Scientist: The target is basic phospholipase A2 homolog MitTx-beta, from Micrurus tener tener.

Target sequence: NLNQFRLMIKCTNDRVWADFVDYGCYCVARDSNTPVDDLDRCCQAQKQCYDEAVKVHGCKPLVMFYSFECRYLASDLDCSGNNTKCRNFVCNCDRTATLCILTATYNRNNHKIDPSRCQ

Starting nanobody, numbered sequentially along the chain: EVQLVESGGGLVQPGGSLRLSCAASGFTVSEAVMYWVRQAPGKGLEWVSEIRQYRGTTKYADSVEGRFTISRDNAKNTLYLQMNSLRPEDTAVYYCAKLLPVTSPFQPVSVSRGQGTLVTVSS

Predicted structure:
């Protein structure tokens, strides 16, 4: 669930979790129409990954637990310790989003934007 | 186009020092997660050091901690590795590297790297 995702961000990113909450139109775990920048597109892709987890695998990404290991060097995340398809899939959704966010530019002007911009 | 050009390698005696440079173009170094990696003869790639974007939190492999320092000069868009107290086991080709985006689940972490610069530590 989002607590594991928060811990992934904390492990890999110098920015605090609060900076990503209510970023753009999609971050975190929100649905919308148009992402506002590359970082927001990472969160859009995460939402799409969650939709696939629900539709194809019958998972519950927002409530289920999974485990991961944060590798000290190379900013990598290890999902291989998960022993169910849902845990492994949702962990990889969050890993992908975390690494995507890590490589995207953060635009302070896109944090807590007017909802009318998400039409 | 992303380009990374390493320089500063050479032959040095044990206990000596070298400073490696990595000139970057096509992106802003301070906005990327940057690494130094090395490859010793006949061995795989080894992660040496990391500097994170913006605040620049640094990390080091146990084998180099206390001896090597990663840094960057944002005005010159250049990454550095200061190597002190060099040992024969530090002999390797050193690469600077930029973390590449991961766009698919299960995709391995990958980096863009330069051609490398050879460091030889020998008597």
């Amino acid at each position: 669930n989002l607590n594991q995702f928060r811990l992934m961000i904390k492990c890999t990113n110098d920015r605090v979790w609060a900076d990503f909450v209510d970023y753009g139109c999609y971050c975190v775990a929100r649905d919308s129409n148009t992402p506002v920048d590359d970082l927001d597109r990472c969160c859009q892709a995460q939402k799409q990954c969650y939709d696939e987890a629900v539709k194809v695998h019958g998972c519950k990404p927002l409530v289920m637990f999974y485990s991961f290991e944060c590798r000290y060097l190379a900013s990598d995340l290890d999902c291989s310790g998960n022993n169910t398809k849902c845990r492994n899939f949702v962990c990889n959704c969050d890993r992908t989003a975390t690494l995507c966010i890590l490589t995207a530019t953060y635009n302070r002007n896109n944090h807590k934007i007017d909802p009318s911009r998400c039409q | 186009e992303v380009q990374l050009v390493e320089s500063g390698g050479g032959l040095v005696q044990p206990g000596g020092s070298l400073r490696l440079s990595c000139a970057a173009s096509g992106f802003t170094v301070s906005e990327a997660v940057m690494y130094w990696v090395r490859q010793a003869p006949g061995k795989g790639l080894e992660w040496v050091s990391e500097i994170r974007q913006y605040r620049g939190t640094t990390k080091y492999a146990d084998s180099v901690e206390g001896r090597f320092t990663i840094s960057r000069d944002n005005a010159k868009n250049t990454l550095y590795l200061q190597m002190n107290s060099l040992r024969p086991e530090d002999t390797a080709v050193y690469y600077c590297a930029k973390l590449l985006p991961v766009t698919s689940p299960f995709q391995p972490v990958s980096v863009s790297r330069g051609q490398g610069t050879l460091v030889t530590v020998s008597s």

Colleague: All structures and outcomes here come from computation, not from experimental measurement.

Scientist: Does Ser104Asn, in the binder's CDR3 loop, strengthen or weaken the complex?

Colleague: It is predicted to do neither. The serine's backbone hydrogen-bonds to target Thr96, whereas asparagine only grazes that residue. Losing the bond has no clear cost here, but nothing is gained, so the starting design stays.

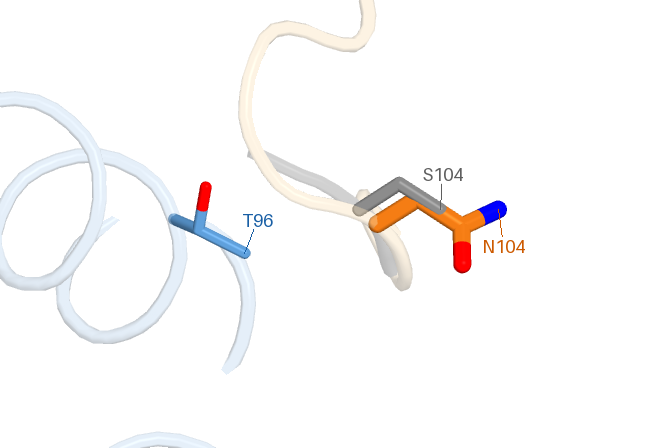
Ser104Asn beside target Thr96, with the old side chain in gray, the new one in orange and the target in blue. In every panel, a dashed line is a polar contact in that particular model; a bond that most other predictions lack is treated as absent in the text.

Scientist: In CDR1, does Glu31Asp help or hurt?

Colleague: It helps in the prediction, giving a new best design so far. Both acidic side chains only brush target Thr105, so the local contact explains little. Elsewhere, binder Tyr54 settles against target Asp14 and Arg15, so the shorter side chain may act indirectly.

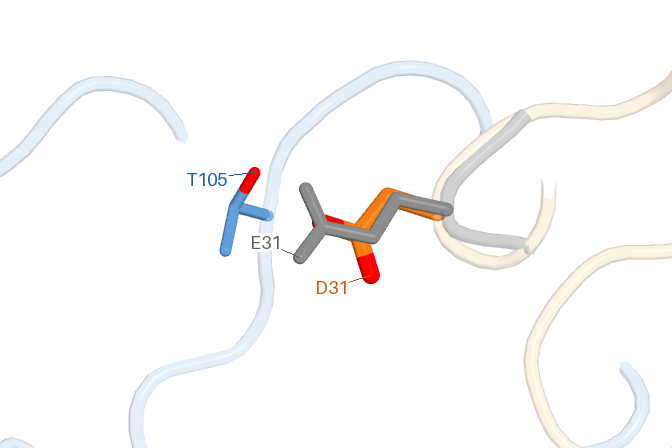
Glu31Asp beside target Thr105.

Scientist: With that aspartate carried forward, does Asp31Ser improve binding?

Colleague: No, predicted binding is roughly unchanged, and Asp31 stays. Serine gives up the faint contact with target Thr105, while binder Tyr35 and Trp47 pick up contacts with target Ala74. A negative charge seems unnecessary at this position.

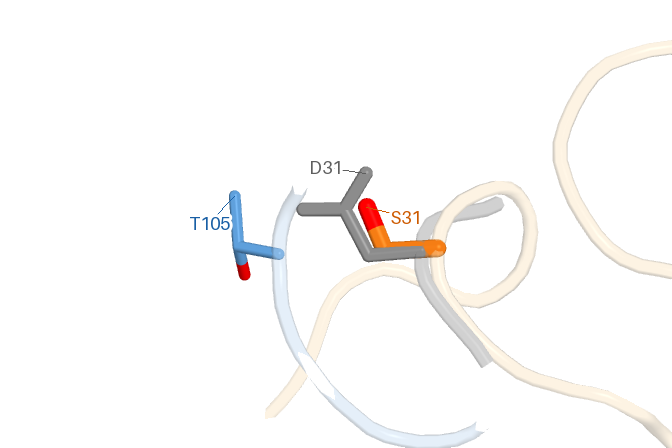
Asp31Ser beside target Thr105.

Scientist: Does Leu99Gln, in the binder's CDR3, sacrifice binding strength?

Colleague: Probably, according to the prediction, so leucine stays. It rests against Leu102 and Thr103 on a target helix, whereas glutamine only skims those and nearby residues. A polar amide may be a poorer match for this largely nonpolar patch.

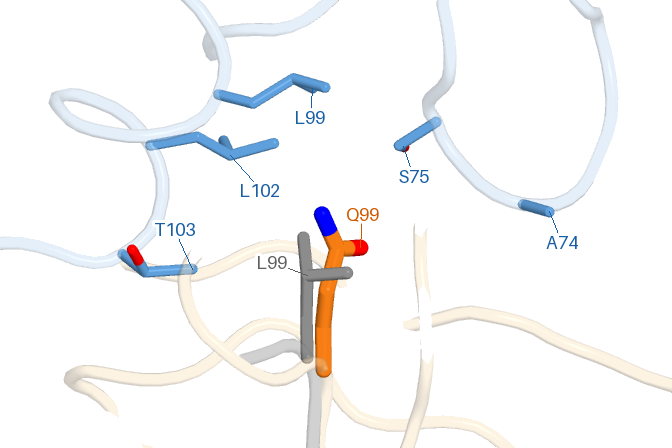
Binder Leu99Gln among target Ala74, Ser75, Leu99, Leu102 and Thr103.

Scientist: Is the complex stronger or weaker with Thr103Ile in the binder's CDR3?

Colleague: Weaker, as modelled, so the swap is dropped. Both residues hardly reach target Thr96, but neighbouring binder Ser104 loses its backbone hydrogen bond to it. Isoleucine may disturb the loop, though that bond also vanishes harmlessly with Ser104Asn, so the explanation is incomplete.

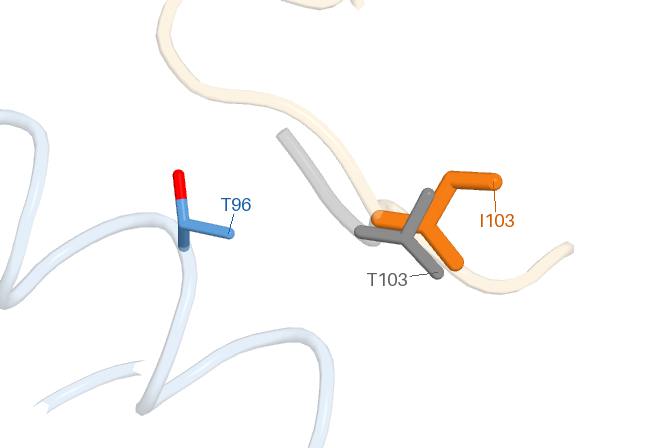
Binder Thr103Ile beside target Thr96.

Scientist: Further along CDR3, does Val109Asn help or hurt?

Colleague: It hurts predicted binding, and valine stays. Valine lies against target Ser75. Asparagine instead hydrogen-bonds to the backbone of target Ala74 and touches target Asp76, while binder Ser104 again loses its bond to target Thr96. An amide must shed water to enter an interface, and the new bond may not repay that cost.

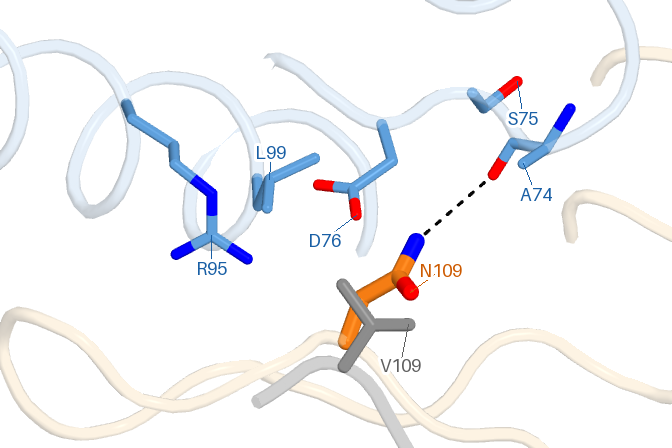
Val109Asn among target Ala74, Ser75, Asp76, Arg95 and Leu99.

Scientist: Does Tyr54Gln, in CDR2, improve binding?

Colleague: No, binding is predicted to worsen, so tyrosine stays. Its ring lies against target Asp14 and Arg15, while glutamine finds no lasting contact. The backbone hydrogen bond from binder Gly56 to target Asp14 goes too. The broad ring may help seat CDR2 on this target loop.

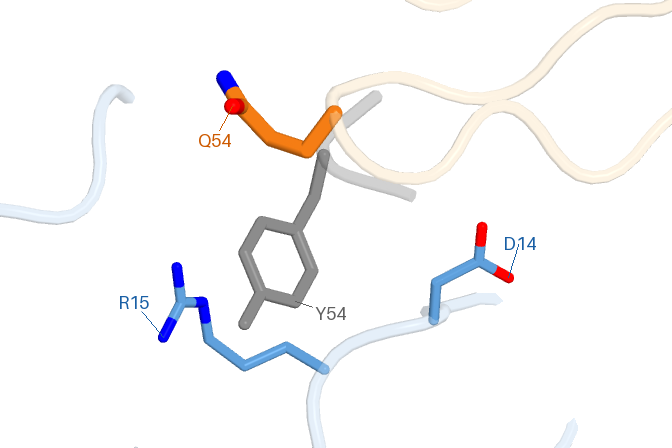
Tyr54Gln beside target Asp14 and Arg15.

Scientist: Back in CDR3, does Ser104Thr sacrifice binding strength?

Colleague: No, predicted strength improves, and Thr104 joins Asp31 in the best design so far. Serine and threonine make the same backbone hydrogen bond to target Thr96, so the contacts don't explain the gain. Threonine's branched side chain might steady the loop.

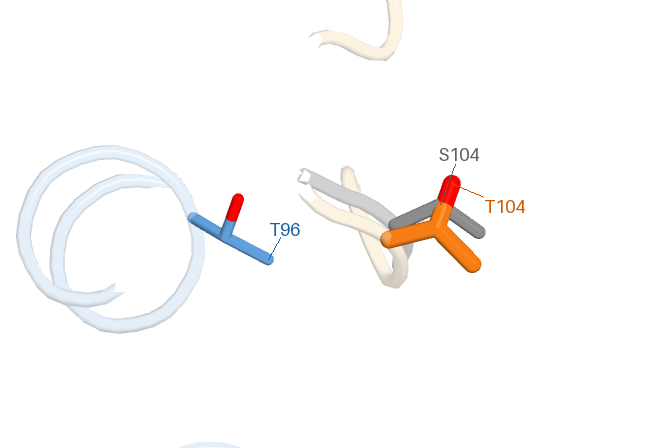
Ser104Thr beside target Thr96.

Scientist: On that design, does Thr57Ile in CDR2 strengthen or weaken the complex?

Colleague: It weakens the modelled complex and is not kept. Threonine hydrogen-bonds to target Asp14 through both backbone and side chain. Isoleucine keeps the backbone bond but offers the carboxylate only a nonpolar surface, probably a poor trade. Hydrogen bonds from binder Tyr35 to target Ser75 and from binder Tyr60 to target Tyr72 also disappear.

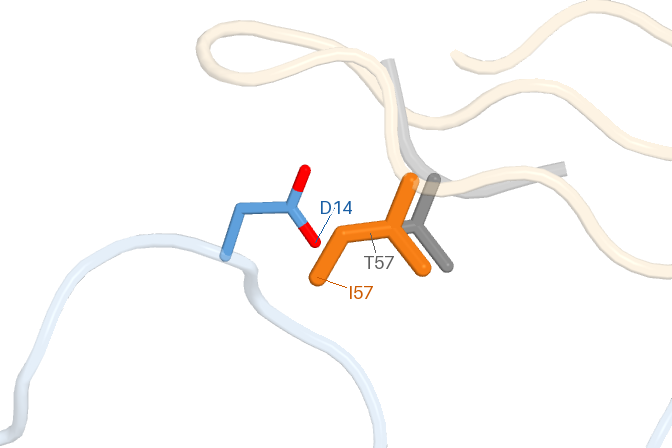
Thr57Ile beside target Asp14.

Scientist: Does Tyr35His, in CDR1, help or hurt?

Colleague: It hurts badly in the prediction, so tyrosine stays. Tyrosine hydrogen-bonds to target Ser75, while histidine scarcely meets target Ala74 and Ser75, probably because it lacks the reach. Binder Lys59 and Tyr60 also lose their hold on target Tyr72, suggesting that the disturbance spreads along this target loop.

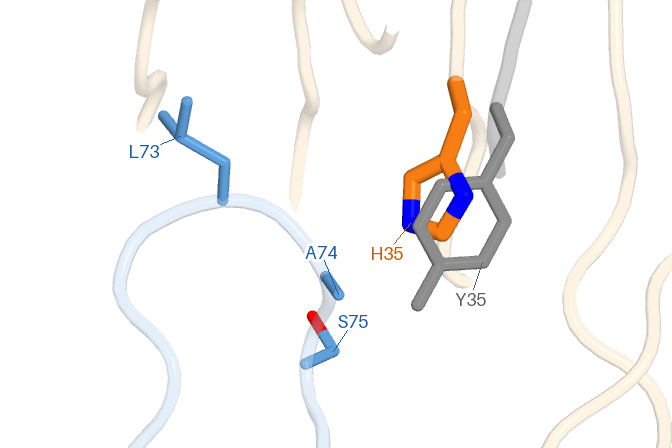
Tyr35His beside target Leu73, Ala74 and Ser75.

Scientist: Does binding improve with Lys59Val in CDR2?

Colleague: No, it is expected to get worse, and lysine stays. Lysine lies against target Tyr72, whereas valine meets target Leu73 instead. Despite new contacts elsewhere, binder Tyr60 loses its backbone hydrogen bond to target Tyr72. A long, flexible chain may suit that aromatic neighbour better than a short, branched one.

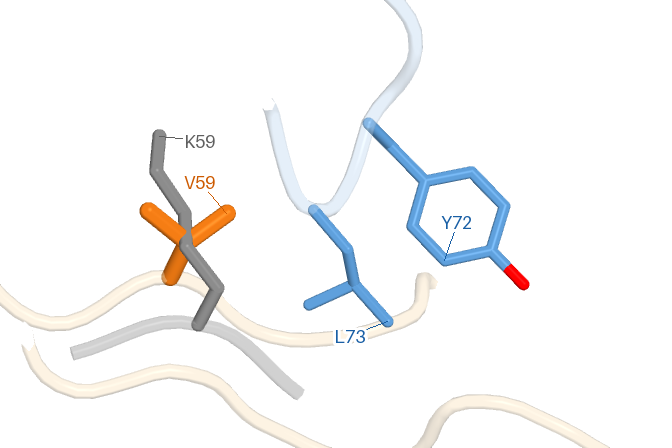
Lys59Val beside target Tyr72 and Leu73.

Scientist: This round repeats Tyr54Gln, now with binder Thr104 present. Does it sacrifice binding strength?

Colleague: Yes, computed strength falls again, and tyrosine stays. The ring's contact with target Asp14 and Arg15 shrinks to a glancing touch on Arg15. Other contacts come and go, but the same outcome in both backgrounds suggests that the ring itself matters.

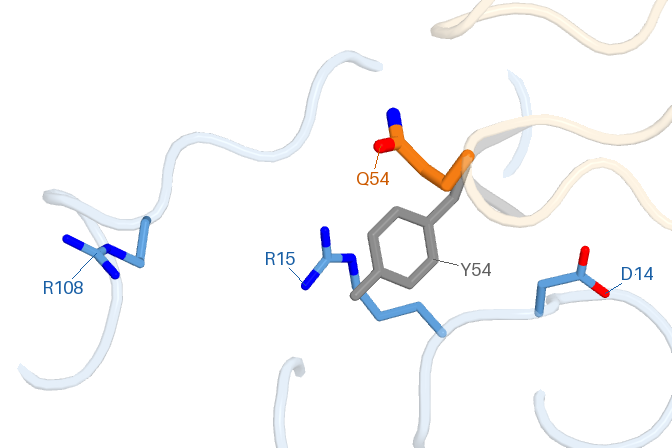
Tyr54Gln with target Asp14, Arg15 and Arg108.

Scientist: Does Val33Phe, in CDR1, strengthen or weaken the complex?

Colleague: The predicted complex weakens, so valine stays. Phenylalanine keeps valine's contact with target Leu102 and also reaches target Ala74. However, binder Tyr35 loses its hydrogen bond to target Ser75, and binder Lys59 and Tyr60 lose their contacts with target Tyr72. The extra bulk may push that target loop out of register.

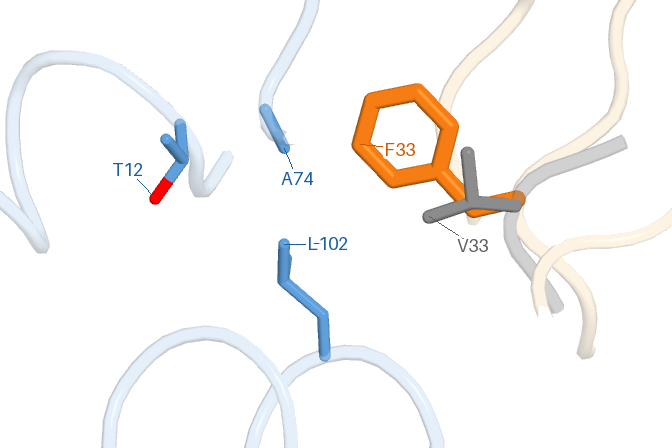
Val33Phe among target Thr12, Ala74 and Leu102.

Scientist: And Val109Pro in CDR3, does it help or hurt?

Colleague: Neither, by the prediction, so valine remains. Proline sits against target Ser75 just as valine does, with some reshuffling elsewhere. Taken with the asparagine result, this suggests that a compact, nonpolar residue suits the position.

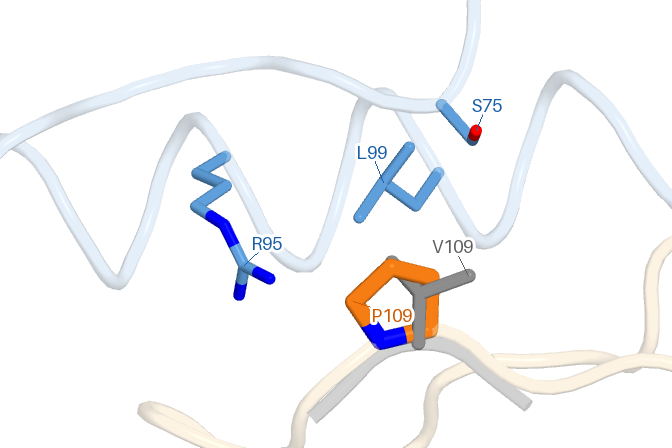
Val109Pro with target Ser75, Arg95 and Leu99.

Scientist: Does Val111Tyr, also in CDR3, improve binding?

Colleague: Yes, predicted binding improves, and Tyr111 joins Asp31 and Thr104 in the best design so far. Valine has no consistent contact with the target, whereas tyrosine hydrogen-bonds to target Ser75, its length presumably bridging the gap. Binder Tyr35, Trp47 and Arg52 also gain contacts along that target loop, although binder Leu99 slips off target Leu102.

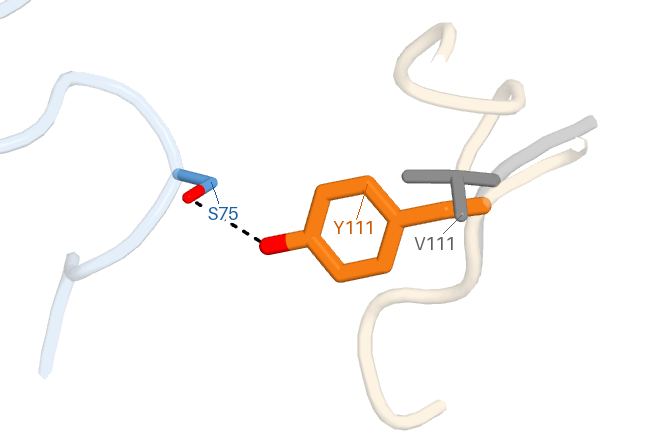
Val111Tyr beside target Ser75.

Scientist: Starting from there, does Lys59Ile in CDR2 cost any binding strength?

Colleague: Yes, modelled strength drops, and lysine stays. Isoleucine still touches target Tyr72, but binder Trp47 loses its contact with that residue and binder Tyr60 its backbone bond to it. Like valine, isoleucine is uncharged and branches near the backbone, so either shape or charge could be responsible.

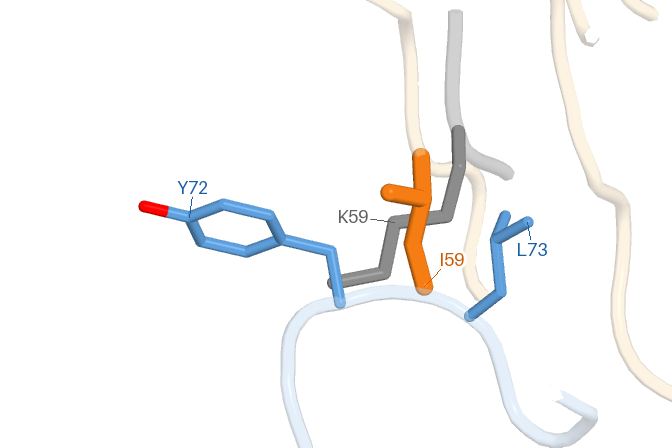
Lys59Ile beside target Tyr72 and Leu73.

Scientist: Does Val102Thr, in the binder's CDR3, make the complex stronger or weaker?

Colleague: Weaker, in the prediction, so valine stays. It nestles against Thr96 and Leu99 on the target helix. Threonine is similar in size but only grazes them, and binder Thr104 loses its backbone bond to target Thr96. Replacing a methyl with a hydroxyl probably spoils a nonpolar fit.

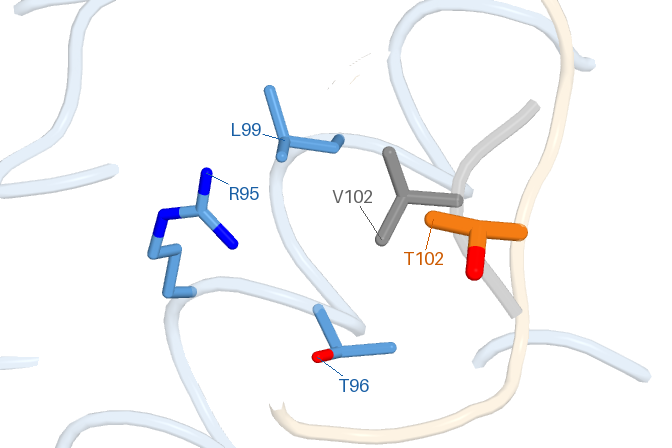
Binder Val102Thr beside target Arg95, Thr96 and Leu99.

Scientist: Does Asp31Glu, restoring the original CDR1 residue, help or hurt?

Colleague: It is predicted to hurt, so aspartate stays. In this background both residues touch and hydrogen-bond to target Thr105. With glutamate, however, binder Tyr54 leaves target Asp14 and Arg15 for target Tyr106, and binder Phe106 loses contact with target Asn88. As in the earlier round with Glu31Asp, a shorter side chain seems to favor seating Tyr54 on the target's Asp14 loop.

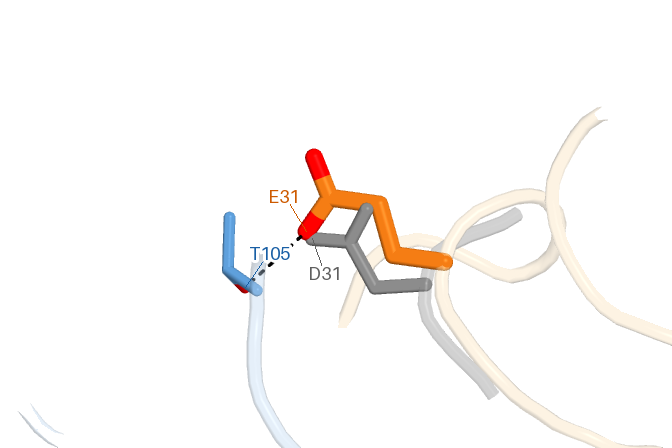
Asp31Glu beside target Thr105.

Scientist: Which design comes out best overall?

Colleague: The one carrying Glu31Asp + Ser104Thr + Val111Tyr. It is predicted to bind far better than the starting nanobody, and its interface is modelled with confidence.

Final sequence: EVQLVESGGGLVQPGGSLRLSCAASGFTVSDAVMYWVRQAPGKGLEWVSEIRQYRGTTKYADSVEGRFTISRDNAKNTLYLQMNSLRPEDTAVYYCAKLLPVTTPFQPVSYSRGQGTLVTVSS

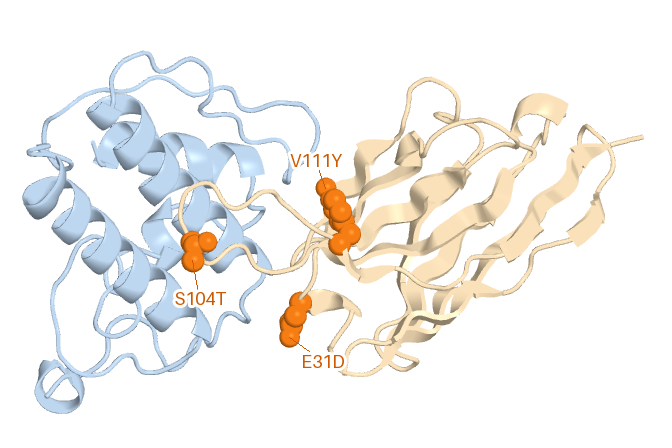
The whole final complex, with the target in pale blue, the binder in pale orange and the side chains of Glu31Asp + Ser104Thr + Val111Tyr as orange spheres.

Scientist: So what does this target want from a binder?

Colleague: The predictions favor a binder that holds two target loops and a helix together. At the target loop from Tyr72 to Ser75, they favor tyrosines at binder positions 35 and 111, long enough to hydrogen-bond to Ser75, and a compact valine or proline at 109. Binder Lys59 and the backbone of Tyr60 engage target Tyr72.

At the target loop bearing Asp14 and Arg15, they favor the ring of binder Tyr54 and the hydroxyl of binder Thr57, apparently helped by a short residue such as aspartate at binder position 31.

Along the target helix, they favor nonpolar binder side chains of modest size: Val33, Val102 and probably Leu99. Threonine is preferred at binder positions 103 and 104, for less obvious reasons. Binder Phe106 and Gln107 also meet this helix, and binder Glu50 and Arg52 meet the Tyr72 loop, but no swap tests them.

The predictions argue against shortening Tyr35 to histidine above all. They also disfavor extra bulk at binder position 33, branched nonpolar residues at 57 or 59, and polar replacements at 102, 109 and probably 99. A new contact is most promising where it leaves the existing hydrogen bonds in place.